Q: The target is the cold shock-like protein CspE, from a family of small proteins known for binding single-stranded nucleic acids; the sequence shown may be one domain of it. The starting binder is a nanobody, a single antibody domain that reaches its target mainly through three loops, CDR1, CDR2 and CDR3. Residues are numbered straight along each chain, not by an antibody scheme.
Target sequence: MSKIKGNVKWFNESKGFGFITPEDGSKDVFVHFSAIQSNGFKTLAEGQSVEFEITEGAKGPSAANVISL
Starting binder sequence: QVQLQESGGGTVQPGGSLKLSCSAAPELAPYISEMGWFRQAPGQEREFVAGIYMRSGIAYYADSVKGRFTISRDNAMNAVYLQMNSVKAEDTAVYYCAARVKFPSSSPSYYFDYWGQGTQVTVSS

This is the structural model for those sequences.
């Protein structure tokens, strides 16, 4: 799968999910905290740069292998 | 000044249980978004053990400890605990409490991590 860059639009720590805006202008992509690839804390902040892949989930596309930049 | 203080370390037999505690200084506590535990065995790199979102209580774990360790938080949101059950020799390490802090005036993407001094856990017959 191709890696995509984008910025975190928002992330709700109370629910453990949010959305990423791809830098290429495509539609915002759903991200669940479990998709965050980290050797530590699973943290996403509004505006943060990330690299990720898009996968097809039961409810549409979602982010996978999300890495903080 | 000490921002995070661990306690509860010691020697435990294989298959046994131990509970670690960590408290955050009151001046730090309002800004903590996540807390967690890391560990470092001799000759190894520090590795993640468990983390918890302080506002929601959602917890997550390294694969090596899933089902054996439980992270929990204090209702006042100033402290976290690591309940270690069914311990193994490979759990022997210095355990560090860590807190990820977000200050309200920061630009997006700015986090600071605070670390405790560590507490030794030794699994020995």
Where does the binder sit?

A: Mostly on target loops: Glu13 to Lys15 on one side, Asn39 to Thr43 plus Ala45 on the other, with Gly16 in a strand and Phe33 in a helix between them. The surface mixes exposed aromatics, Phe33 and Phe41, with charge: Glu13 is negative, Lys15 and Lys42 positive. In the starting model, binder Tyr53, Ile58 and Tyr60 in CDR2 cover target Phe33, while binder Glu34, Phe38, Ala98 and Arg100 gather on target Phe41. Everything here, structures and outcomes alike, is what a structure prediction model expects, not a measurement, and real binding may differ.

Q: Could I trouble you to assess whether p.Tyr53His/p.Ser109Val, one replacement in CDR2 and one in CDR3, turns this binder into a better or a worse binder?

A: A worse binder, by a wide margin, according to the prediction. In the parent, Tyr53 lies against target Glu13 and Phe33 and its side chain hydrogen-bonds to the backbone of Lys42. Ser109 only grazes the stretch from Ala45 to Gln48. With both replacements the model settles on no dependable placement, so there are no new contacts to compare. Histidine is smaller and more polar than tyrosine, which may suit Phe33 less well, but the pair cannot be separated. The parent stays as it was.

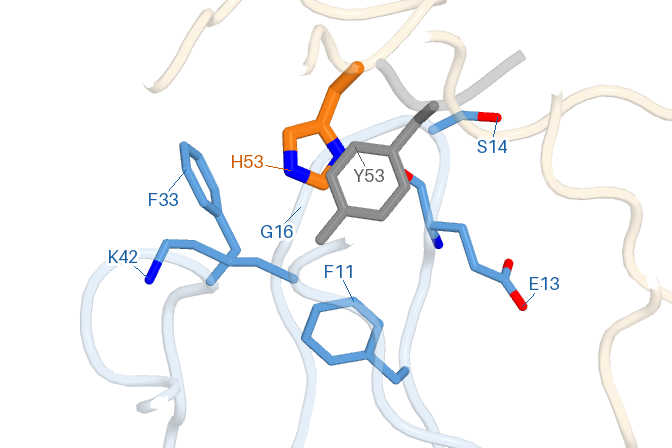
Close-up of p.Tyr53His, with the old side chain in gray, the new one in orange and target residues, including Glu13, Phe33 and Lys42, in blue. Each close-up shows one of several predicted models, with close polar atoms joined by dashes; a bond that most other predictions lack is treated as absent in the text.

Q: What would you expect if p.Tyr53Ala/p.Ser56Met, both in CDR2, were applied to the parent and then tested against the target?

A: Expect weaker binding, likely, as the model sees it. Ala53 still meets target Phe33 but loses Glu13 and the hydrogen bond to the Lys42 backbone. Met56 gives up Ser56's hydrogen bond to the Glu13 backbone, though it now covers Ser14, Gly16 and Phe33. Further off, binder Arg100 loses its contacts with Thr43, while Ser33 and Glu34 gain hydrogen bonds. A plausible reason is that alanine is too small to replace tyrosine's broad aromatic face. The parent is unchanged.

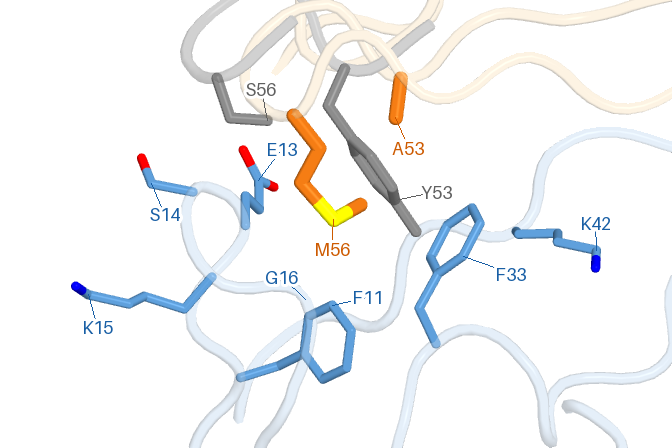
Close-up of p.Tyr53Ala and p.Ser56Met near target residues Glu13, Ser14, Gly16, Phe33 and Lys42.

Q: Does the p.Tyr53Phe/p.Arg100Tyr/p.Tyr111Leu variant, with one replacement in CDR2 and two in CDR3, bind the target more tightly than the parent does?

A: No, less tightly, by prediction. Phe53 keeps its place against target Glu13 and Phe33 but, lacking a hydroxyl, drops the hydrogen bond to the Lys42 backbone. Tyr100 still covers Phe41 and Thr43, without arginine's hydrogen bond to Thr43. Leu111 keeps Ala45 and loses Thr43. The lost polar contacts may matter, but three replacements arrive together and none can be blamed alone. The parent carries on unaltered.

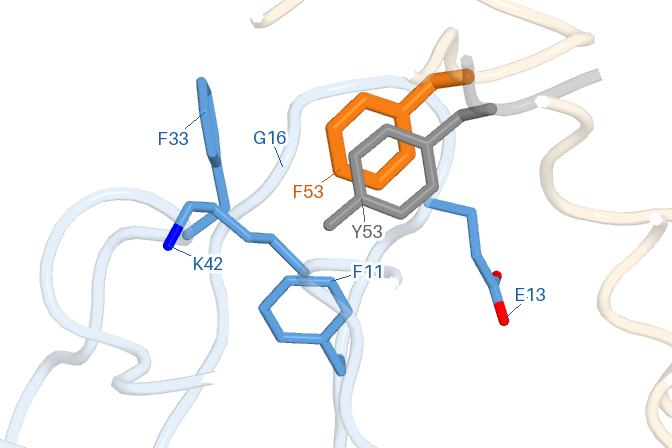
Close-up of p.Tyr53Phe near target residues Glu13, Gly16, Phe33 and Lys42.

Q: Could I trouble you to assess p.Ser33Pro/p.Ser109Ala/p.Asp113Ser, the first in CDR1 and the others in CDR3? Does the binder become better or worse?

A: A worse binder, the model predicts. Pro33 rests more firmly on target Glu13 than Ser33 does. Ala109 still only brushes Ala45 and Glu46, and Ser113 loses Asp113's faint touch on Phe41. Elsewhere Tyr53 gains Gly16, Tyr111 gains Glu13 and Ser56 hydrogen-bonds to the Ser14 backbone, yet Arg100 loses both its packing and its hydrogen bond at Thr43. Gains and losses are mixed, so the contacts do not clearly explain the result. The parent is kept.

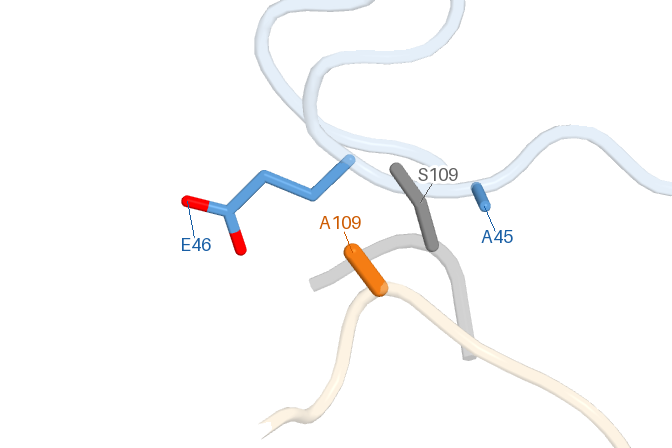
Close-up of p.Ser109Ala near target residues Ala45 and Glu46, with the old binder laid onto the new pose.

Q: What would you expect if p.Ser33Leu/p.Pro108Lys, in CDR1 and CDR3, were applied to the parent?

A: Expect stronger binding, probably, on the model's evidence. Leu33 settles against target Glu13, which Ser33 hardly reaches. At 108, proline's packing on Glu46 gives way to a salt bridge from lysine, a sensible pairing of opposite charges. Tyr53 also reaches Ser14 and Gly16, and Ser56 trades packing on Ser14 for a hydrogen bond to its backbone. Which replacement matters more is not resolved. Both carry forward, and this variant is now the parent.

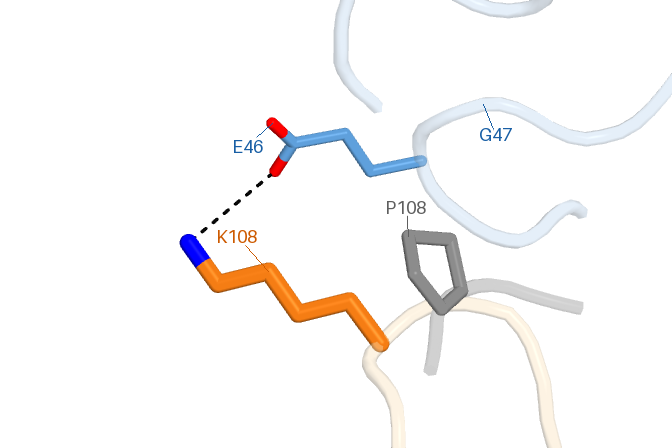
Close-up of p.Pro108Lys near target residues Glu46 and Gly47.

Q: Does the p.Glu34Gln/p.Tyr53Phe/p.Tyr111Arg variant, with one replacement in each CDR, bind the target more tightly than this parent does?

A: Yes, more tightly, in the prediction. Gln34 stays on target Phe41 and swaps the hydrogen bond to Thr43 for one to the Lys42 backbone. Phe53 keeps Gly16 and Phe33 but gives up Glu13, Ser14 and the Lys42 hydrogen bond. Arg111 leaves Thr43, Leu44 and Ala45 and forms a salt bridge with Glu13. Some CDR2 contacts with Ser14 and Lys15 also vanish. The new charge pairing may outweigh these losses, though the trio is not separated. All three carry forward into a new parent.

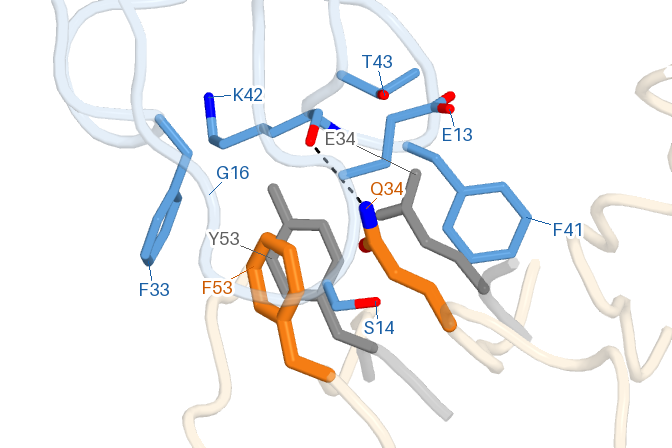
Close-up of p.Glu34Gln and p.Tyr53Phe near target residues Glu13, Gly16, Phe33, Phe41, Lys42 and Thr43.

Q: Could I trouble you to assess whether p.Arg100Tyr/p.Arg111Tyr, both in CDR3, makes a better or a worse binder of the current parent?

A: Neither; it is predicted to stay comparable. Tyr100 covers the same target residues as Arg100, Phe41 and Thr43. Tyr111 replaces arginine's salt bridge to Glu13 with a hydrogen bond to the same residue and adds packing on Ala45. Phe53 and Arg55 pick up small contacts around Glu13 and Ser14. Tyrosine's ability to pack and hydrogen-bond may compensate for the lost charge. The replacements are not carried forward.

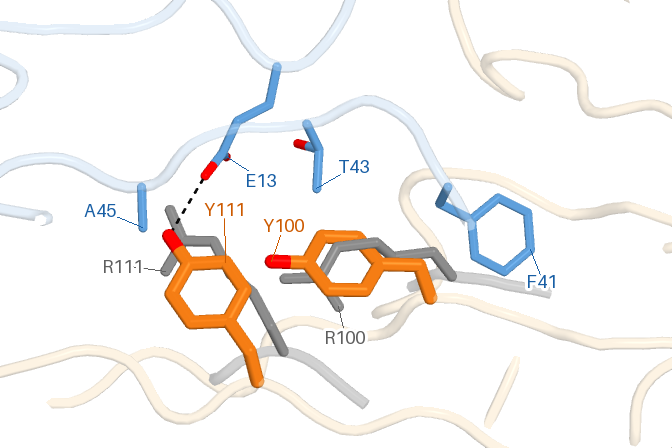
Close-up of p.Arg100Tyr and p.Arg111Tyr near target residues Glu13, Phe41, Thr43 and Ala45.

Q: What would you expect if p.Gly36Gln/p.Arg111Thr, in CDR1 and CDR3, were applied to the parent?

A: Expect much weaker binding, likely, since the model no longer finds a placement it can trust. In the parent, Gly36 merely skims target Phe41, while Arg111 packs on Glu13 and forms its salt bridge. Threonine is shorter and uncharged, so it cannot keep that ionic link; glutamine adds bulk where glycine has no side chain. Either could contribute, and the round does not say which. The parent stands.

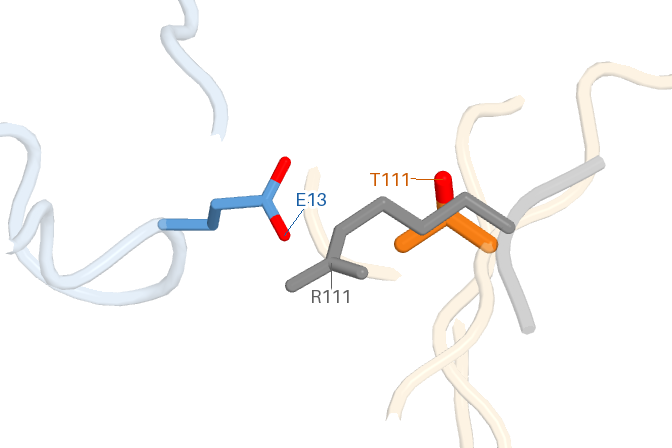
Close-up of p.Arg111Thr near target residue Glu13.

Q: Does the p.Arg55Ala/p.Ser56Ile/p.Arg100Tyr variant, two replacements in CDR2 and one in CDR3, bind the target more tightly than the parent does?

A: Yes, more tightly, by the model's estimate. In the parent, Arg55 and Ser56 have no steady target contact. Ala55 now grazes Ser14, and Ile56 packs on Lys15. Tyr100 keeps arginine's packing on Phe41 and Thr43 and adds a hydrogen bond to Glu13. The extra contacts fit the gain, but it belongs to the set, not to any one member. All three replacements carry forward, giving a new parent.

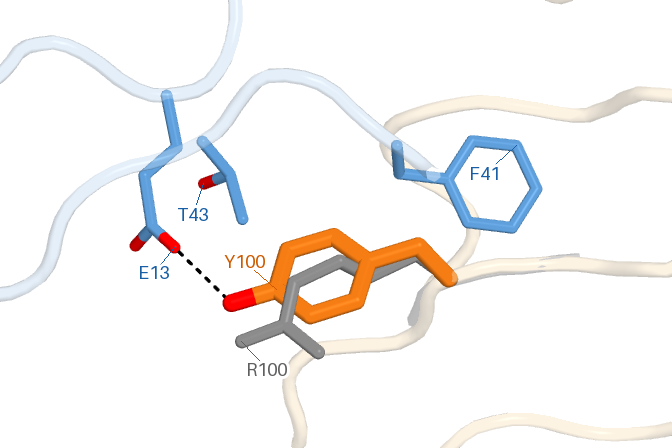
Close-up of p.Arg100Tyr near target residues Glu13, Phe41 and Thr43.

Q: Could I trouble you to assess p.Phe53Tyr/p.Ile56Tyr/p.Tyr60Trp, all in CDR2? Is the result a better or a worse binder?

A: A far worse binder, the prediction says, even though several contacts are gained. Tyr53 hydrogen-bonds to the backbones of Glu13 and Gly16 and keeps Phe33. Tyr56 hydrogen-bonds to the Lys15 backbone and packs on Lys15 and Phe33. Trp60 keeps Lys42 but loses Phe33, and its hydrogen bond moves from the Lys42 backbone to that of Gly40. The contacts do not account for so large a drop; crowding from three bulky aromatics is only a possibility. The parent remains in place.

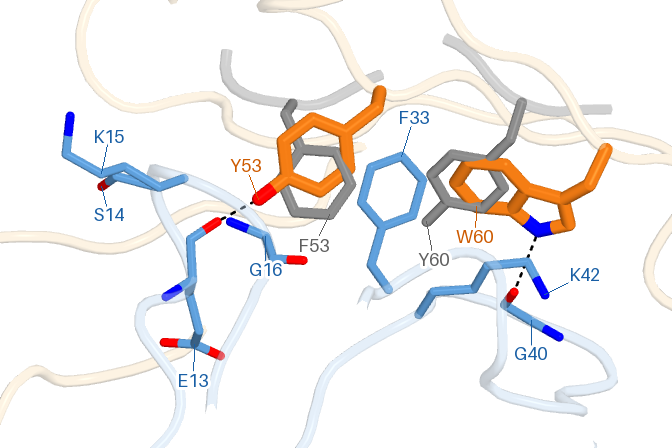
Close-up of p.Phe53Tyr and p.Tyr60Trp near target residues Glu13, Gly16, Phe33, Gly40 and Lys42.

Q: What would you expect if p.Ile58Val/p.Phe112Leu/p.Asp113Thr, the first in CDR2 and the others in CDR3, were applied to the parent?

A: Expect roughly unchanged binding, as predicted. Val58 stays on target Phe33, as Ile58 does. Position 112 has no steady contact before or after, and 113 only skims Phe41 either way. Phe53 gains a touch of Glu13. Valine is slightly smaller than isoleucine but equally greasy, which probably explains why it serves at Phe33. The parent is not replaced.

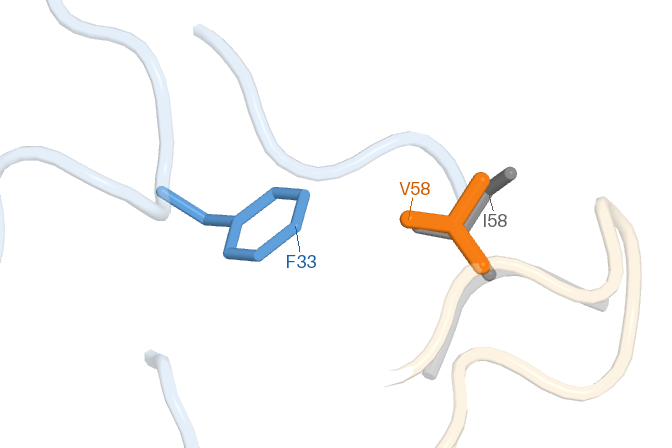
Close-up of p.Ile58Val near target residue Phe33.

Q: Does the p.Leu33Arg/p.Gly36Trp variant, with both replacements in CDR1, bind the target more tightly than the parent does?

A: No, far less tightly, in the model's view, and no reliable placement emerges. In the parent, Leu33 packs on target Glu13 and Gly36 lightly touches Phe41. Arginine might look attractive opposite a glutamate, but any such benefit does not show here. Tryptophan in place of glycine is a drastic increase in size and may be what the site cannot absorb, though the two changes remain entangled. The parent holds.

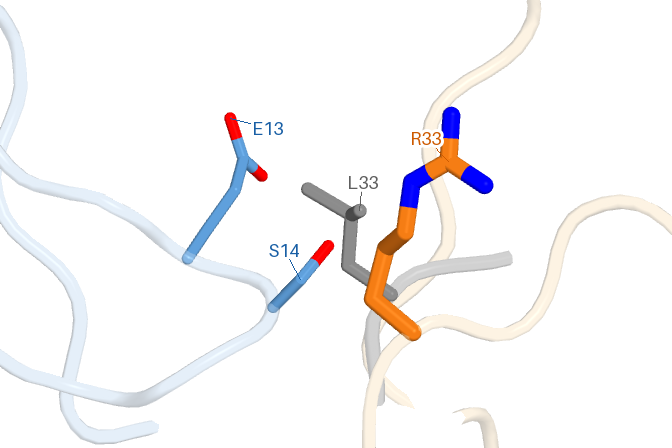
Close-up of p.Leu33Arg near target residues Glu13 and Ser14.

Q: Could I trouble you to assess whether p.Leu33Trp/p.Gly36Ala, again in CDR1, turns the parent into a better or a worse binder?

A: A worse binder, and by a large predicted margin. Locally, contacts increase: Trp33 packs on target Glu13 and Ser14, and Ala36 packs on Phe41. Phe53 and Tyr100 also gain Glu13. But binder Phe38 comes off Phe41, and Arg111 loses its salt bridge with Glu13. The added bulk may displace these neighbours, an inference that cannot be pinned on either replacement. The parent is retained.

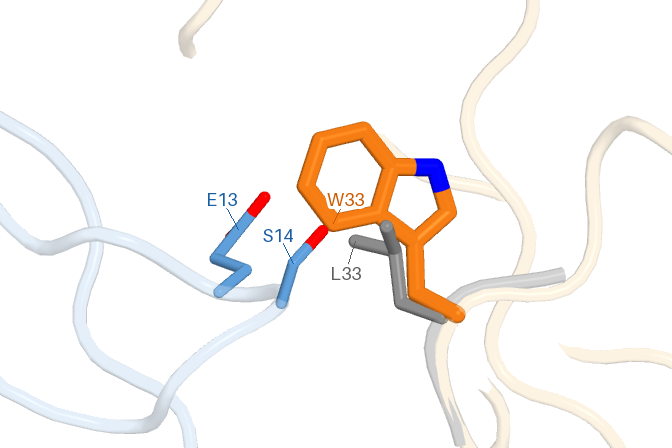
Close-up of p.Leu33Trp near target residues Glu13 and Ser14.

Q: What would you expect if p.Val101Ala/p.Ser107Gly/p.Ser109Pro, all in CDR3, were applied to the parent?

A: Expect roughly unchanged binding, going by the prediction. None of the three positions has a steady target contact before or after. With so little at the interface to disturb, a flat result is unsurprising. The parent does not change.

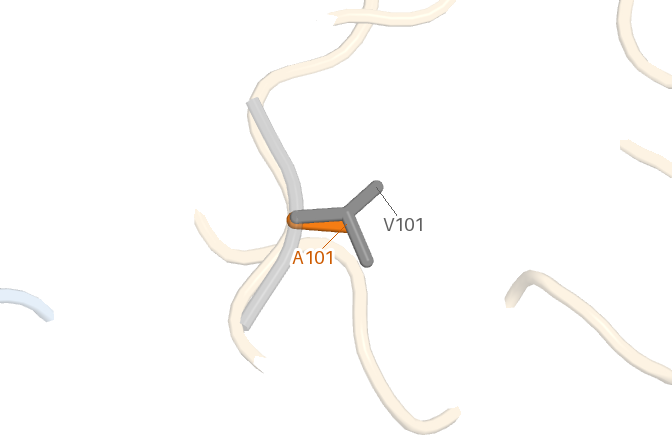
Close-up of p.Val101Ala, where no target residue is close enough to be drawn.

Q: Does the p.Phe53Met/p.Tyr60Arg variant, with both replacements in CDR2, bind the target more tightly than the parent does?

A: No, far less tightly, the model expects. Met53 keeps target Phe33 but loses Gly16. Arg60 still packs on Phe33 and Lys42, yet Tyr60's hydrogen bond to the Lys42 backbone is gone. Placing a positive arginine beside a positive lysine is a likely handicap, while methionine also removes an aromatic ring; their shares are unknown. The parent survives the round.

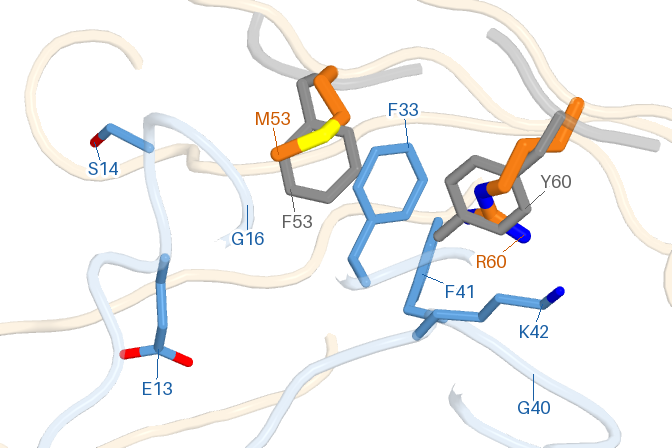
Close-up of p.Phe53Met and p.Tyr60Arg near target residues Gly16, Phe33 and Lys42.

Q: Could I trouble you to assess p.Tyr31His/p.Val101Ala/p.Ser105Thr, the first in CDR1 and the others in CDR3? Better or worse?

A: Neither; the predicted binding stays comparable. All three positions lack steady target contact in both versions, so their side chains have little direct influence on the interface. The parent is left as it is.

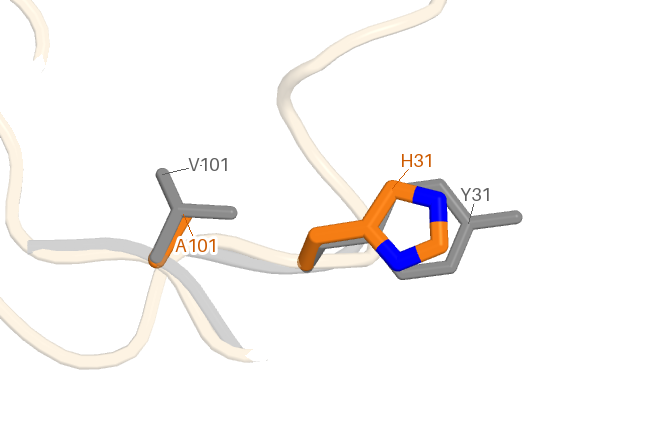
Close-up of p.Tyr31His and p.Val101Ala, where no target residue is close enough to be drawn.

Q: Which design is the overall best, then?

A: The parent set by p.Arg55Ala/p.Ser56Ile/p.Arg100Tyr, which also carries p.Ser33Leu, p.Glu34Gln, p.Tyr53Phe, p.Pro108Lys and p.Tyr111Arg. It is predicted to bind far better than the start, with a confidently modelled interface. Its Lys102, unchanged from the start, joins Arg111 in salt bridges to target Glu13. The Lys108 bridge to Glu46 is no longer among its main contacts.
Final binder sequence: QVQLQESGGGTVQPGGSLKLSCSAAPELAPYILQMGWFRQAPGQEREFVAGIFMAIGIAYYADSVKGRFTISRDNAMNAVYLQMNSVKAEDTAVYYCAAYVKFPSSSKSYRFDYWGQGTQVTVSS

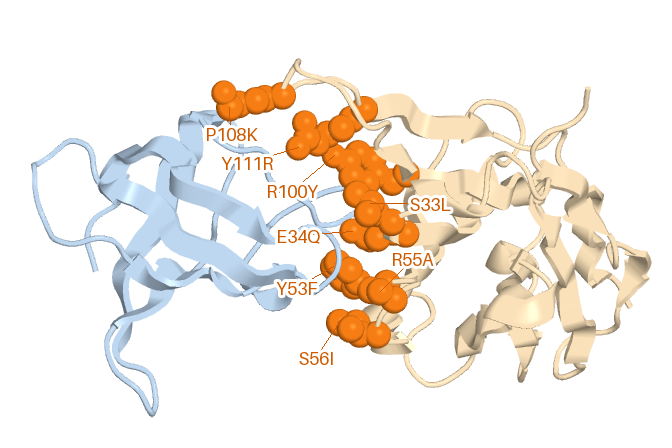
The whole final complex, with the target in pale blue, the binder in pale orange and the side chains that differ from the start as orange spheres.

Q: What does this target want from a binder?

A: The predictions favor a greasy, partly aromatic core with polar and charged contacts around it. Over target Phe33, position 53 does best as phenylalanine in the later designs, although that replacement also appears in a losing set; histidine, alanine and methionine all sit in losing sets. Position 58 accepts isoleucine or valine. Tyr60 is best left alone, since tryptophan and arginine both accompany steep predicted losses.

Around target Phe41, Phe38, Phe48 and Ala98 form an untested but constant base. Gln34 adds a hydrogen bond to the Lys42 backbone, and Tyr100 suits the final setting, though it fared differently in other company. Gly36 looks worth keeping: glutamine, tryptophan and alanine all coincide with large predicted losses, always alongside another change.

Near Glu13, position 111 favors arginine or tyrosine over leucine or threonine, as far as mixed sets can show. Leucine is the favored choice at 33, where proline, arginine and tryptophan all appear in losing sets. Isoleucine at 56 belongs to a winning set, while methionine and tyrosine there belong to losing ones. What to avoid is extra bulk in CDR1 and positive charge beside Lys42. More contacts alone are no guarantee: some variants gain them and are still predicted to bind far worse.